# Designing a minibinder for the Arabidopsis B3 protein At1g16640

The target, B3 domain-containing protein At1g16640 from Arabidopsis thaliana: MADTGEVQFMKPFISEKSSKSLEIPLGFNEYFPAPFPITVDLLDYSGRSWTVRMKKRGEKVFLTVGWENFVKDNNLEDGKYLQFIYDRDRTFYVIIYGHNMCSEYRDFPQVAVEVDDYENGEEEEDGDDQDKHQ

The starting minibinder, 68 residues long: SILKIIEELDVVIELSPKEKKKQAEHIKSVLLRIAKIEKQRALDLYYFFVQQGYDEELKGVKEELLAQ

This is the structural model for those sequences.
């Protein structure tokens, strides 16, 4: 399924190396289009997004400006794992796994497929006392 | 340290069958080294890669990890 036009890599988070920028695995770099995208969007499956600059330096590719915000907003720390799912254009979906990734992976919600009309996924219906009486 | 070993898990996941076998050899090598320090972490990673479609290429690796 993930092979149908999308490409993926997994990379452990090592704070000493990846707090300010993230080096893309070299084996992945052939999948970037021409012209090389100068920014990409990182999306998670909860609906958050980050725009991050992508720079090429020789054969290496890095996520740079904006990456630090992703690290902070997700409390990334040593030994967590990142799975990037690339649409071959400007979007990476990112999944974050903790140290015991098997249990977090098993608990990953599959809400996007089954909740298009599934009301349990939208339990927050109170709190909108809108006065749109018109 | 274990972080230096874990750092080697830069893995391109969705590959041709030929490249998938090469990546599986890399994954196995790293997981066996992790297992000598933290066996459960290596097992958790093993199950992750099985779920990513490496079950056939990693056949027998679970037993090797448990023997560490």
């Amino acid at each position: 399924m993930a092979d149908t036009g999308e490409v993926q890599f997994m990379k452990p988070f090592i704070s000493e190396k990846s707090s300010k920028s993230l080096e893309i695995p070299l084996g992945f770099n052939e999948y970037f289009p021409a012209p090389f995208p100068i920014t990409v969007d990182l999306l998670d499956y909860s609906g958050r997004s980050w725009t991050v600059r992508m720079k090429k330096r020789g054969e290496k590719v890095f996520l740079t400006v904006g990456w630090e915000n992703f690290v902070k907003d997700n409390n990334l720390e040593d030994g967590k794992y990142l799975q990037f799912i690339y649409d071959r254009d400007r979007t990476f979906y990112v999944i974050i796994y903790g140290h015991n990734m098997c249990s977090e992976y098993r608990d990953f919600p599959q809400v996007a497929v089954e909740v298009d009309d599934y009301e349990n996924g939208e339990e927050e219906e109170d709190g909108d006392d809108q006065d749109k009486h018109q | 340290s274990i972080l230096k070993i874990i750092e080697e898990l830069d893995v391109v996941i969705e590959l041709s069958p030929k490249e998938k076998k090469k990546q599986a050899e890399h994954i196995k090598s790293v997981l066996l080294r992790i297992a000598k320090i933290e066996k459960q972490r290596a097992l958790d990673l093993y199950y992750f890669f099985v779920q990513q479609g490496y079950d056939e290429e990693l056949k027998g690796v679970k037993e090797e990890l448990l023997a560490q």

The site centers on the target's strand from V7 to P12, together with nearby Y81, Q83 and Y97. A binder loop lies along that strand, its V11 and I13 making backbone hydrogen bonds with target M10 and Q8. The binder's first helix meets target P12, I14, K17 and D78, while its third helix covers target M10, Y81 and the loop around M101.

All structures and binding effects here are computed, and would take experiments to confirm.

1. The first step replaces L with W at position 3 and L with R at position 15. In the first helix, L3 rests against target I14 and D78; the loop's L15 has no steady partner. With these replacements, recognition of the target is predicted to continue about unaltered. W3 reaches target D78, G79 and H99, and R15 hydrogen-bonds to the backbone of target T4 but sits near the positive target R88. Gains and costs may cancel. The starting design remains the parent, the best design so far and the base for the next step.

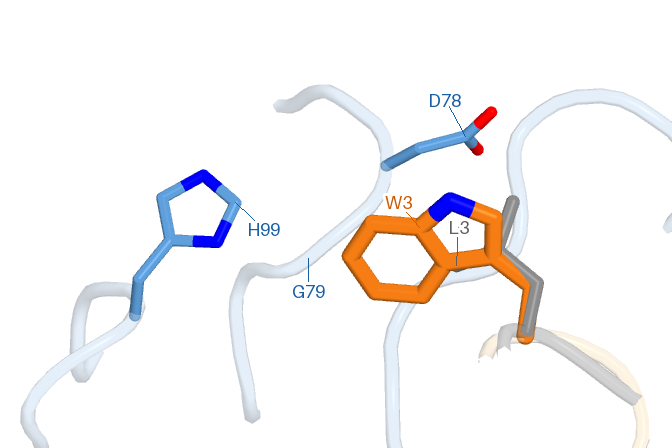
L to W at position 3 beside target D78, G79 and H99, with the old side chain gray, the new one orange and target residues blue. Only one of the repeated predictions is pictured each time, with dashes for its possible hydrogen bonds; the text goes by what most predictions agree on, which may be fewer bonds.

2. Two replacements fall in the third helix: D to N at position 44 and Y to R at position 47. D44 touches target N100, M101 and C102; Y47 makes no lasting contact. Against the parent, predicted affinity probably decreases. N44 hydrogen-bonds to target N100 and R47 touches target C102, but contacts with target P12, I14 and K17 loosen elsewhere, which may outweigh those additions. The parent stays.

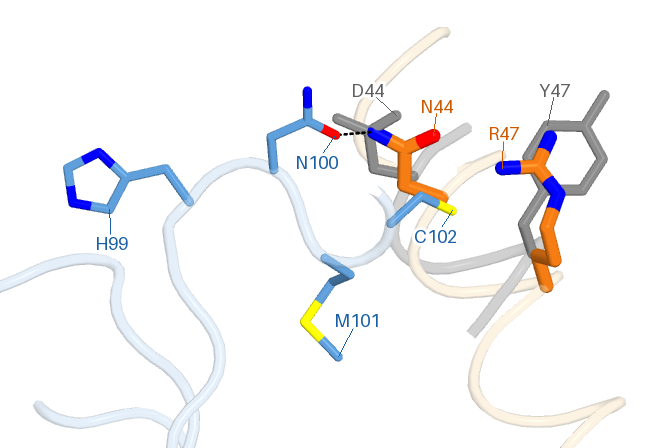
D to N at position 44 and Y to R at position 47, with target H99 to C102.

3. In the loop come D to K at position 10 and I to V at position 13. D10 forms a salt bridge with target K11 and touches target P25; I13 pairs with target Q8. Predicted affinity for this variant goes down sharply. V13 keeps the backbone pairing, but the salt bridge disappears and K10 lies against another lysine. Charge repulsion is a likely cause, though it is not tested alone. Both replacements are dropped.

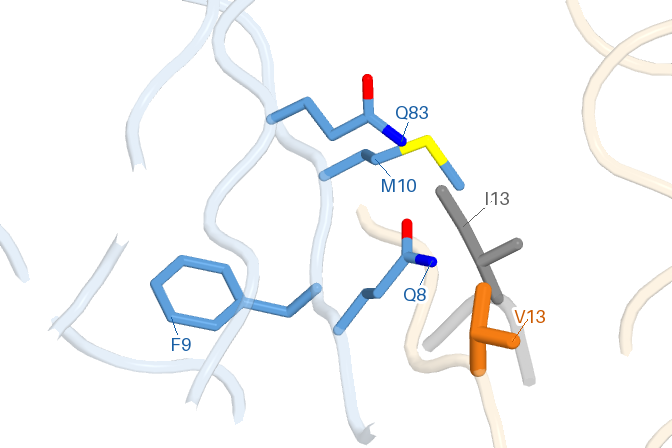
I to V at position 13, with target Q8, F9, M10 and Q83.

4. Next are I to M at position 6 and E to I at position 14. I6 sits against target P12 and Y81, while E14 has no regular partner. Modelled binding, given this pair, stays about level. M6 keeps only target P12, and the new isoleucine spreads across target T4 to V7 and Y31. The added contact brings no evident net benefit, and the parent is unchanged.

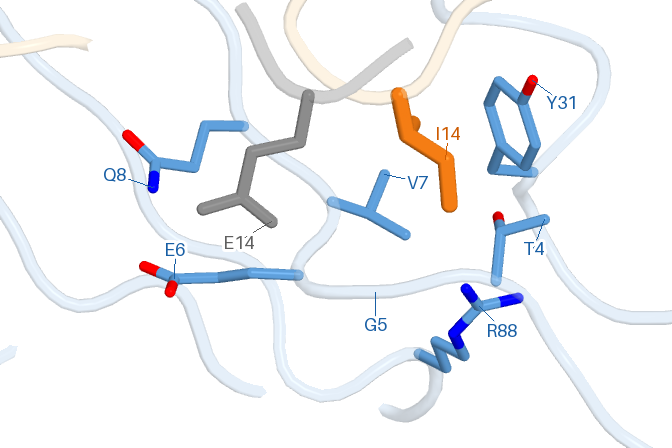
E to I at position 14, with target T4 to Q8, Y31 and R88.

5. This step makes I to Q at position 13 and Q to V at position 51. I13 pairs with and leans on target Q8; Q51, in the third helix, has no stable contact. Following these replacements, the binder is predicted to bind more strongly. Q13 keeps the pairing and also touches target M10, while V51 stays off the target. Binder L9 moves from target P12 to Y81, but it does that in steps 3 and 4 too, so the contacts leave the gain largely unexplained. Both replacements enter the new parent.

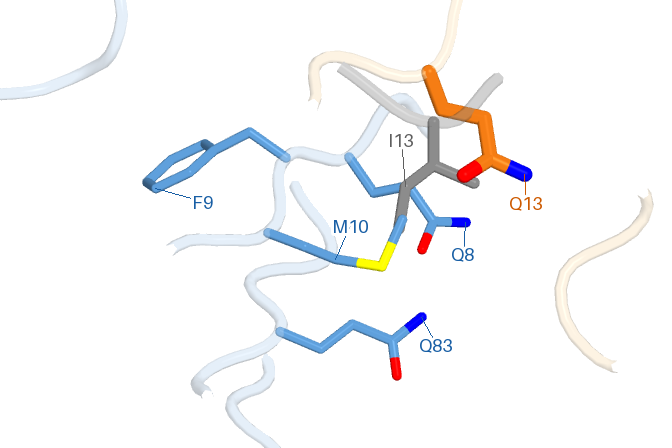
I to Q at position 13, with target Q8, F9, M10 and Q83.

6. The replacements are E to W at position 7 and R to S at position 41. E7 touches target I14 and forms a salt bridge with target K17; R41, in the third helix, hydrogen-bonds to the backbone of target G79 and H99. Should both be made, recognition is expected to deteriorate badly. The binder cannot be placed reliably, so its new contacts are unknown. Removing polar links from two helices at once may be too costly. The parent stands.

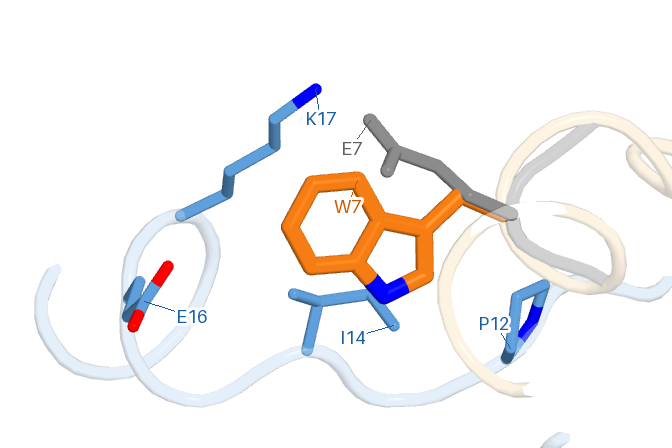
E to W at position 7, with target P12, I14, E16 and K17.

7. The first helix takes L to S at position 3 and E to D at position 7. L3 lies against target I14 and D78, and E7 against target I14 and K17. Computed affinity, with the parent as reference, decreases greatly. D7 preserves the salt bridge, but S3 only grazes target I14, and binder I6 leaves target P12. Lost hydrophobic packing along this helix is a plausible reason. Neither replacement is kept.

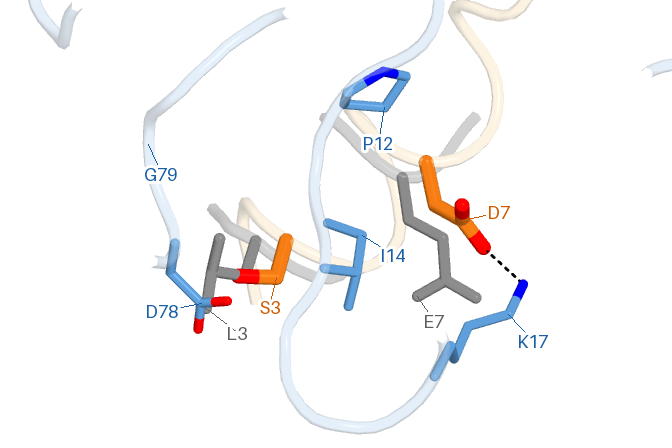
L to S at position 3 and E to D at position 7, with target P12, I14, K17 and D78.

8. Here L to D at position 15 joins D to N at position 44. L15 just brushes target R88, and D44 rests on target N100 and M101. Predicted affinity stays about the same. N44 holds the same contacts, suggesting that a negative charge is dispensable there, while D15 touches the similarly charged target D3. The parent carries on.

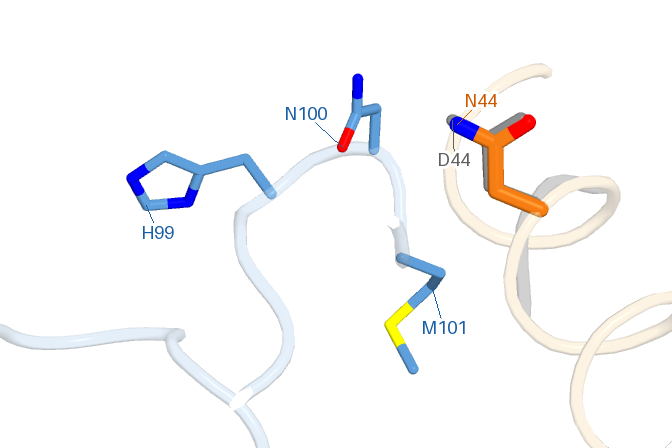
D to N at position 44, with target H99, N100 and M101.

9. Four replacements come together: Q to M at position 13, E to N at position 14, R to W at position 41 and D to N at position 44. In the parent, Q13 pairs with target Q8, E14 hydrogen-bonds to target Y31, R41 holds target G79 and H99, and D44 touches target N100 and M101. Predicted binding drops steeply. The binder docks differently: M13 loses the backbone pairing, N14 bonds to target K11 and L26, and W41 lies on target Y81, M101 and C102. Disrupted strand pairing may explain the loss, but no single replacement can be blamed. All are discarded.

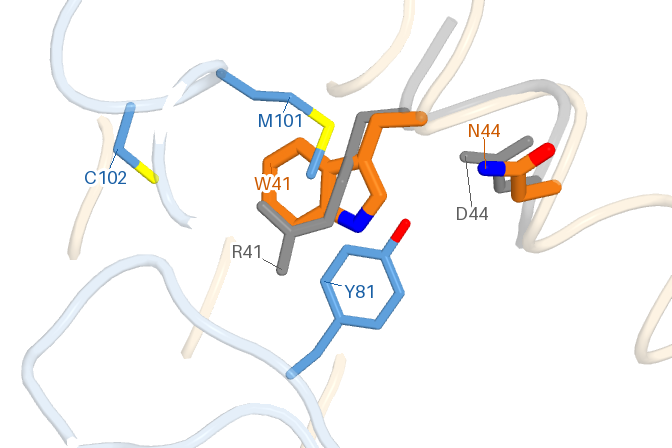
R to W at position 41 and D to N at position 44, with target Y81, M101 and C102.

10. This step combines L to D at position 15, D to N at position 44, L to F at position 45 and E to K at position 56. L15 skims target R88, D44 meets target N100 and M101, L45 touches target M101, and E56, in the fourth helix, has no steady partner. The resulting binder is predicted to bind slightly more strongly. F45 spans target Y81 and M101, D15 hydrogen-bonds to target Y31, and K56 stays unengaged. Since the first two replacements are neutral together in step 8, the larger aromatic ring is a likely contributor, though K56 cannot be excluded. All four pass into the new parent.

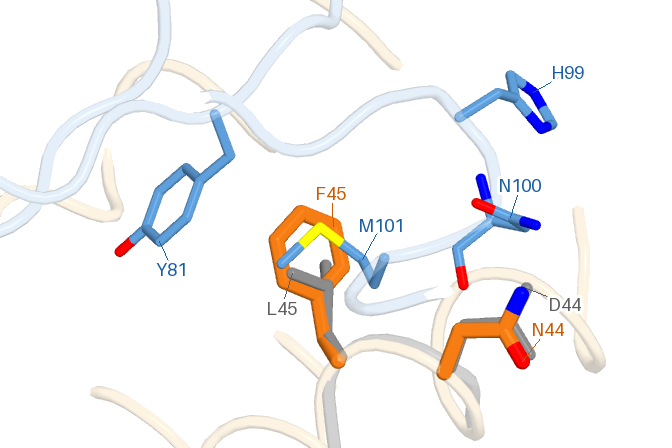
D to N at position 44 and L to F at position 45, with target Y81, H99, N100 and M101.

11. Now come I to W at position 6, E to Y at position 7, L to Q at position 9 and N to V at position 44. On the target, I6 touches P12, E7 meets I14 and K17, L9 holds Y81, and N44 rests on N100 and M101. Should these be made, predicted recognition deteriorates severely. No dependable bound arrangement emerges. Bulky rings in the first helix, a lost salt bridge and a polar side chain at position 9 could each contribute. The parent is retained.

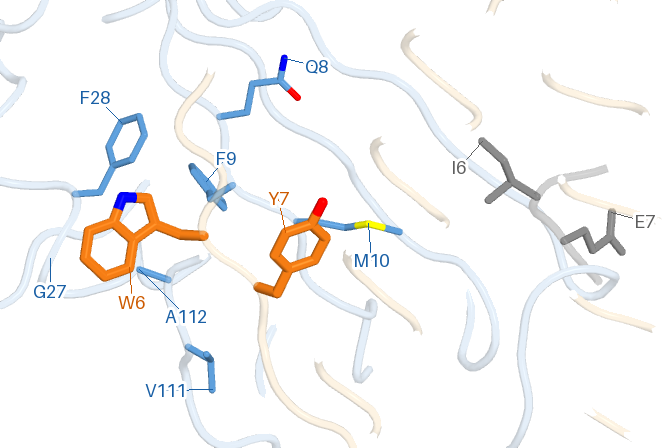
I to W at position 6 and E to Y at position 7, with target Q8 to M10, G27 and F28.

12. The loop receives Q to M at position 13 and D to P at position 15. Q13 engages target V7, Q8 and Y31; D15 bonds to target Y31 near the negative target E30. Relative to the parent, modelled affinity is roughly maintained. M13 retains the backbone pairing with target Q8 and touches target M10. P15 loses contact, but binder E14 gains a salt bridge with target R88, which may compensate. The parent stays.

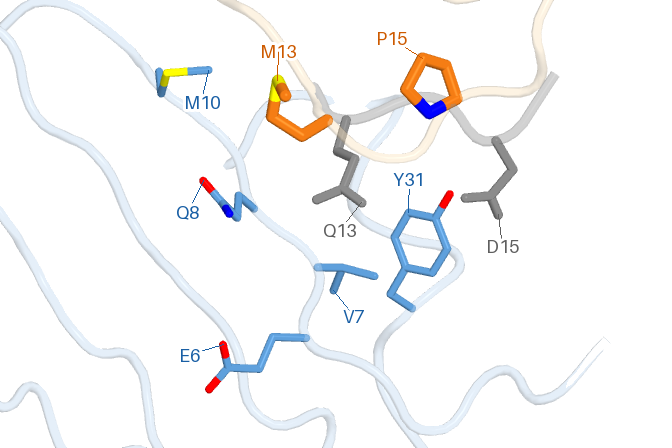
Q to M at position 13 and D to P at position 15, with target V7, Q8, M10 and Y31.

13. This pair is E to D at position 7 and E to V at position 14. E7 contacts target I14 and K17, while E14 has no consistent partner in this parent. Predicted affinity goes up slightly. The shorter D7 still makes the salt bridge, and V14 only grazes target Y31. Binder D15 is no longer close to target E30, so reduced repulsion may help, although the contacts offer no firm explanation. This variant becomes the parent.

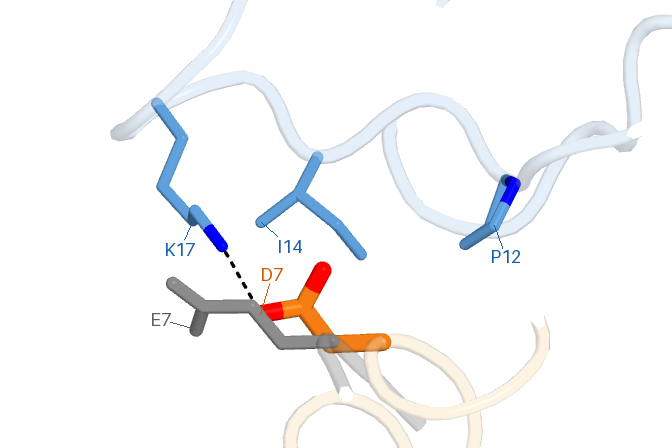
E to D at position 7, with target P12, I14 and K17.

14. The replacements are V to F at position 11 and Y to R at position 47. V11 pairs with target M10 through the backbone and leans against it; Y47 has no steady contact. Computed binding, given both, stays about level. F11 makes the same contacts as valine, and R47 hydrogen-bonds to the backbone of target N100. Position 11 may work mainly through its backbone, which would leave room for different side chains. Neither is carried forward.

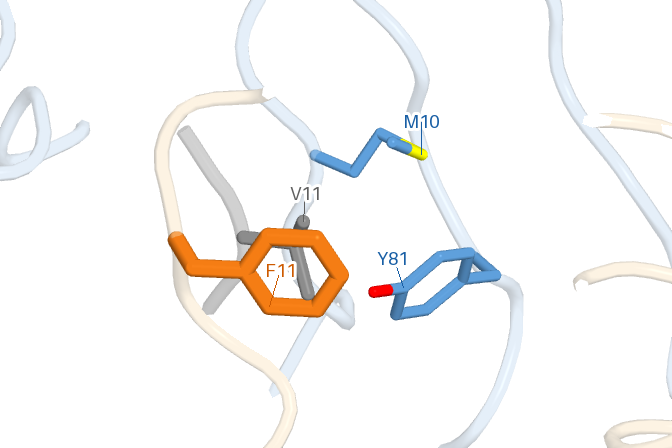
V to F at position 11, with target M10 and Y81.

15. Two starting residues return: D to E at position 7 and Q to I at position 13. D7 bridges to target K17, and Q13 hydrogen-bonds with target Q8 and Y31. Following these replacements, the binder is expected to bind more weakly. E7 keeps the salt bridge. I13 keeps the strand pairing and touches target M10, but lacks glutamine's side-chain bond to the target Q8 backbone and loses the link to target Y31. Those losses may matter, though the two replacements are not separated. The parent holds.

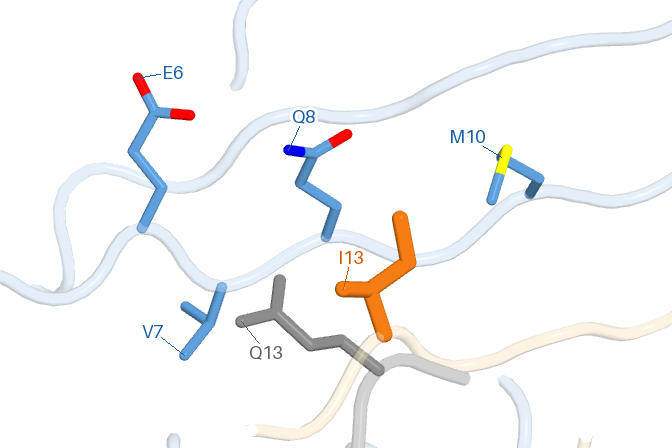
Q to I at position 13, with target E6, V7, Q8 and M10.

16. Next are V to F at position 14 and R to S at position 41. V14 lightly touches target Y31, and R41 bonds to the backbone of target G79 and H99. Predicted affinity decreases greatly from the parent's. F14 settles against target Y31, while S41 bonds to the backbone of target C102 and S103 instead. Serine may favor a less suitable placement of the third helix, or the new ring may disturb the loop, where Q13 stops packing against target Q8. Both are dropped.

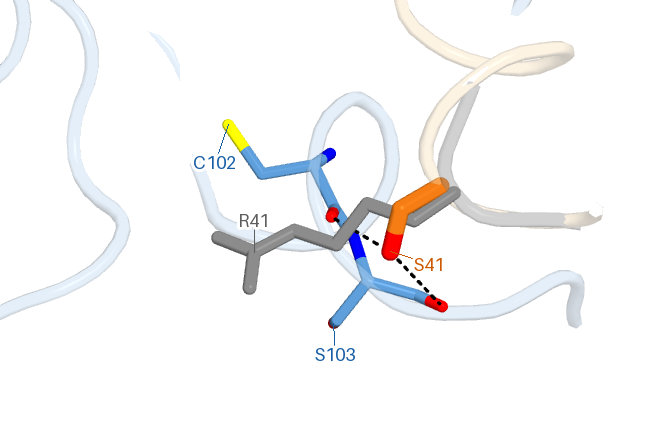
R to S at position 41, with target C102 and S103.

17. The third helix takes R to T at position 41 and F to L at position 49. R41 holds target G79 and H99, and F49 covers target M10 and Y81. Predicted affinity for this variant stays about the same. The binder shifts, leaving T41 without a stable partner and L49 scarcely reaching target M10. The contacts do not explain this tolerance, but it suggests that arginine is not indispensable. The parent is unchanged.

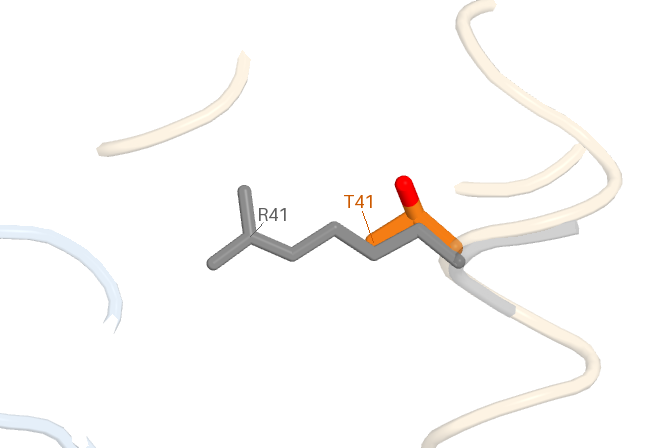
R to T at position 41, with no target residue near enough to be drawn.

18. This step makes D to E at position 7, V to I at position 11, R to W at position 41 and N to D at position 44. On the target, D7 meets I14 and K17, V11 pairs with M10, R41 holds G79 and H99, and N44 touches N100 and M101. Modelled binding stays roughly level. E7, I11 and D44 preserve their predecessors' contacts, and W41 lies against target G79 and H99, perhaps making up in packing for arginine's hydrogen bonds. The parent stays.

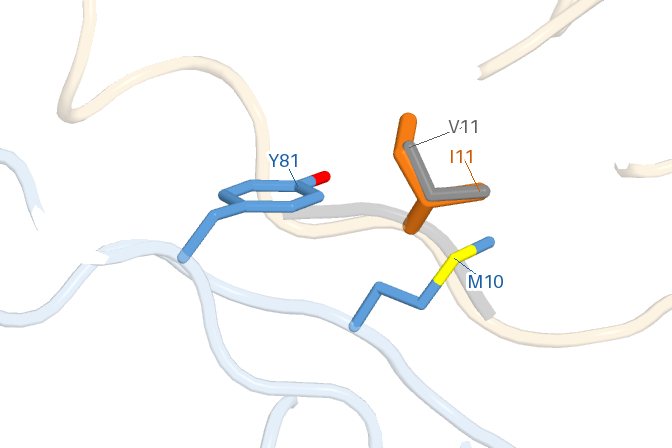
V to I at position 11, with target M10 and Y81.

The best design overall comes from step 13, and its predicted binding is far better than that of the start: SILKIIDELDVVQVDSPKEKKKQAEHIKSVLLRIAKIEKQRALNFYYFFVVQGYDKELKGVKEELLAQ

It carries Q13 and V51 from step 5, then D15, N44, F45 and K56 from step 10, and D7 and V14 from step 13.

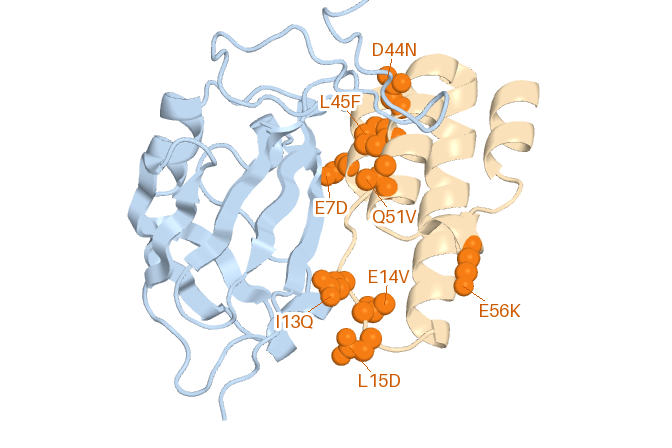
The final complex, with the target pale blue, the binder pale orange and side chains that differ from the start as orange spheres.

What does this target want from a binder? The predictions favor a loop whose backbone at positions 11 and 13 pairs with target M10 and Q8. Position 11 accepts V, I or F. Position 13 suits glutamine, which can add a side-chain hydrogen bond, though a methionine variant does about as well. Acidic side chains at positions 7 and 10 complement target K17 and K11.

The predictions also favor hydrophobic cover: binder L3, I6 and L9 against target D78, P12 and Y81, binder V12 against target P25, G27 and F28, and phenylalanines at positions 45, 48 and 49 over the target's M10, Y81 and M101 patch. Binder Q52 adds a hydrogen bond to target Q83. Position 44 takes N or D, and position 41 keeps arginine, with T or W tolerated in some combinations.

The predictions disfavor designs with lysine at position 10, serine at position 3 or 41, an aromatic ring in place of the acid at position 7, or broken pairing with target Q8. Each warning comes from replacements made in combination, so the share belonging to any one residue remains an inference.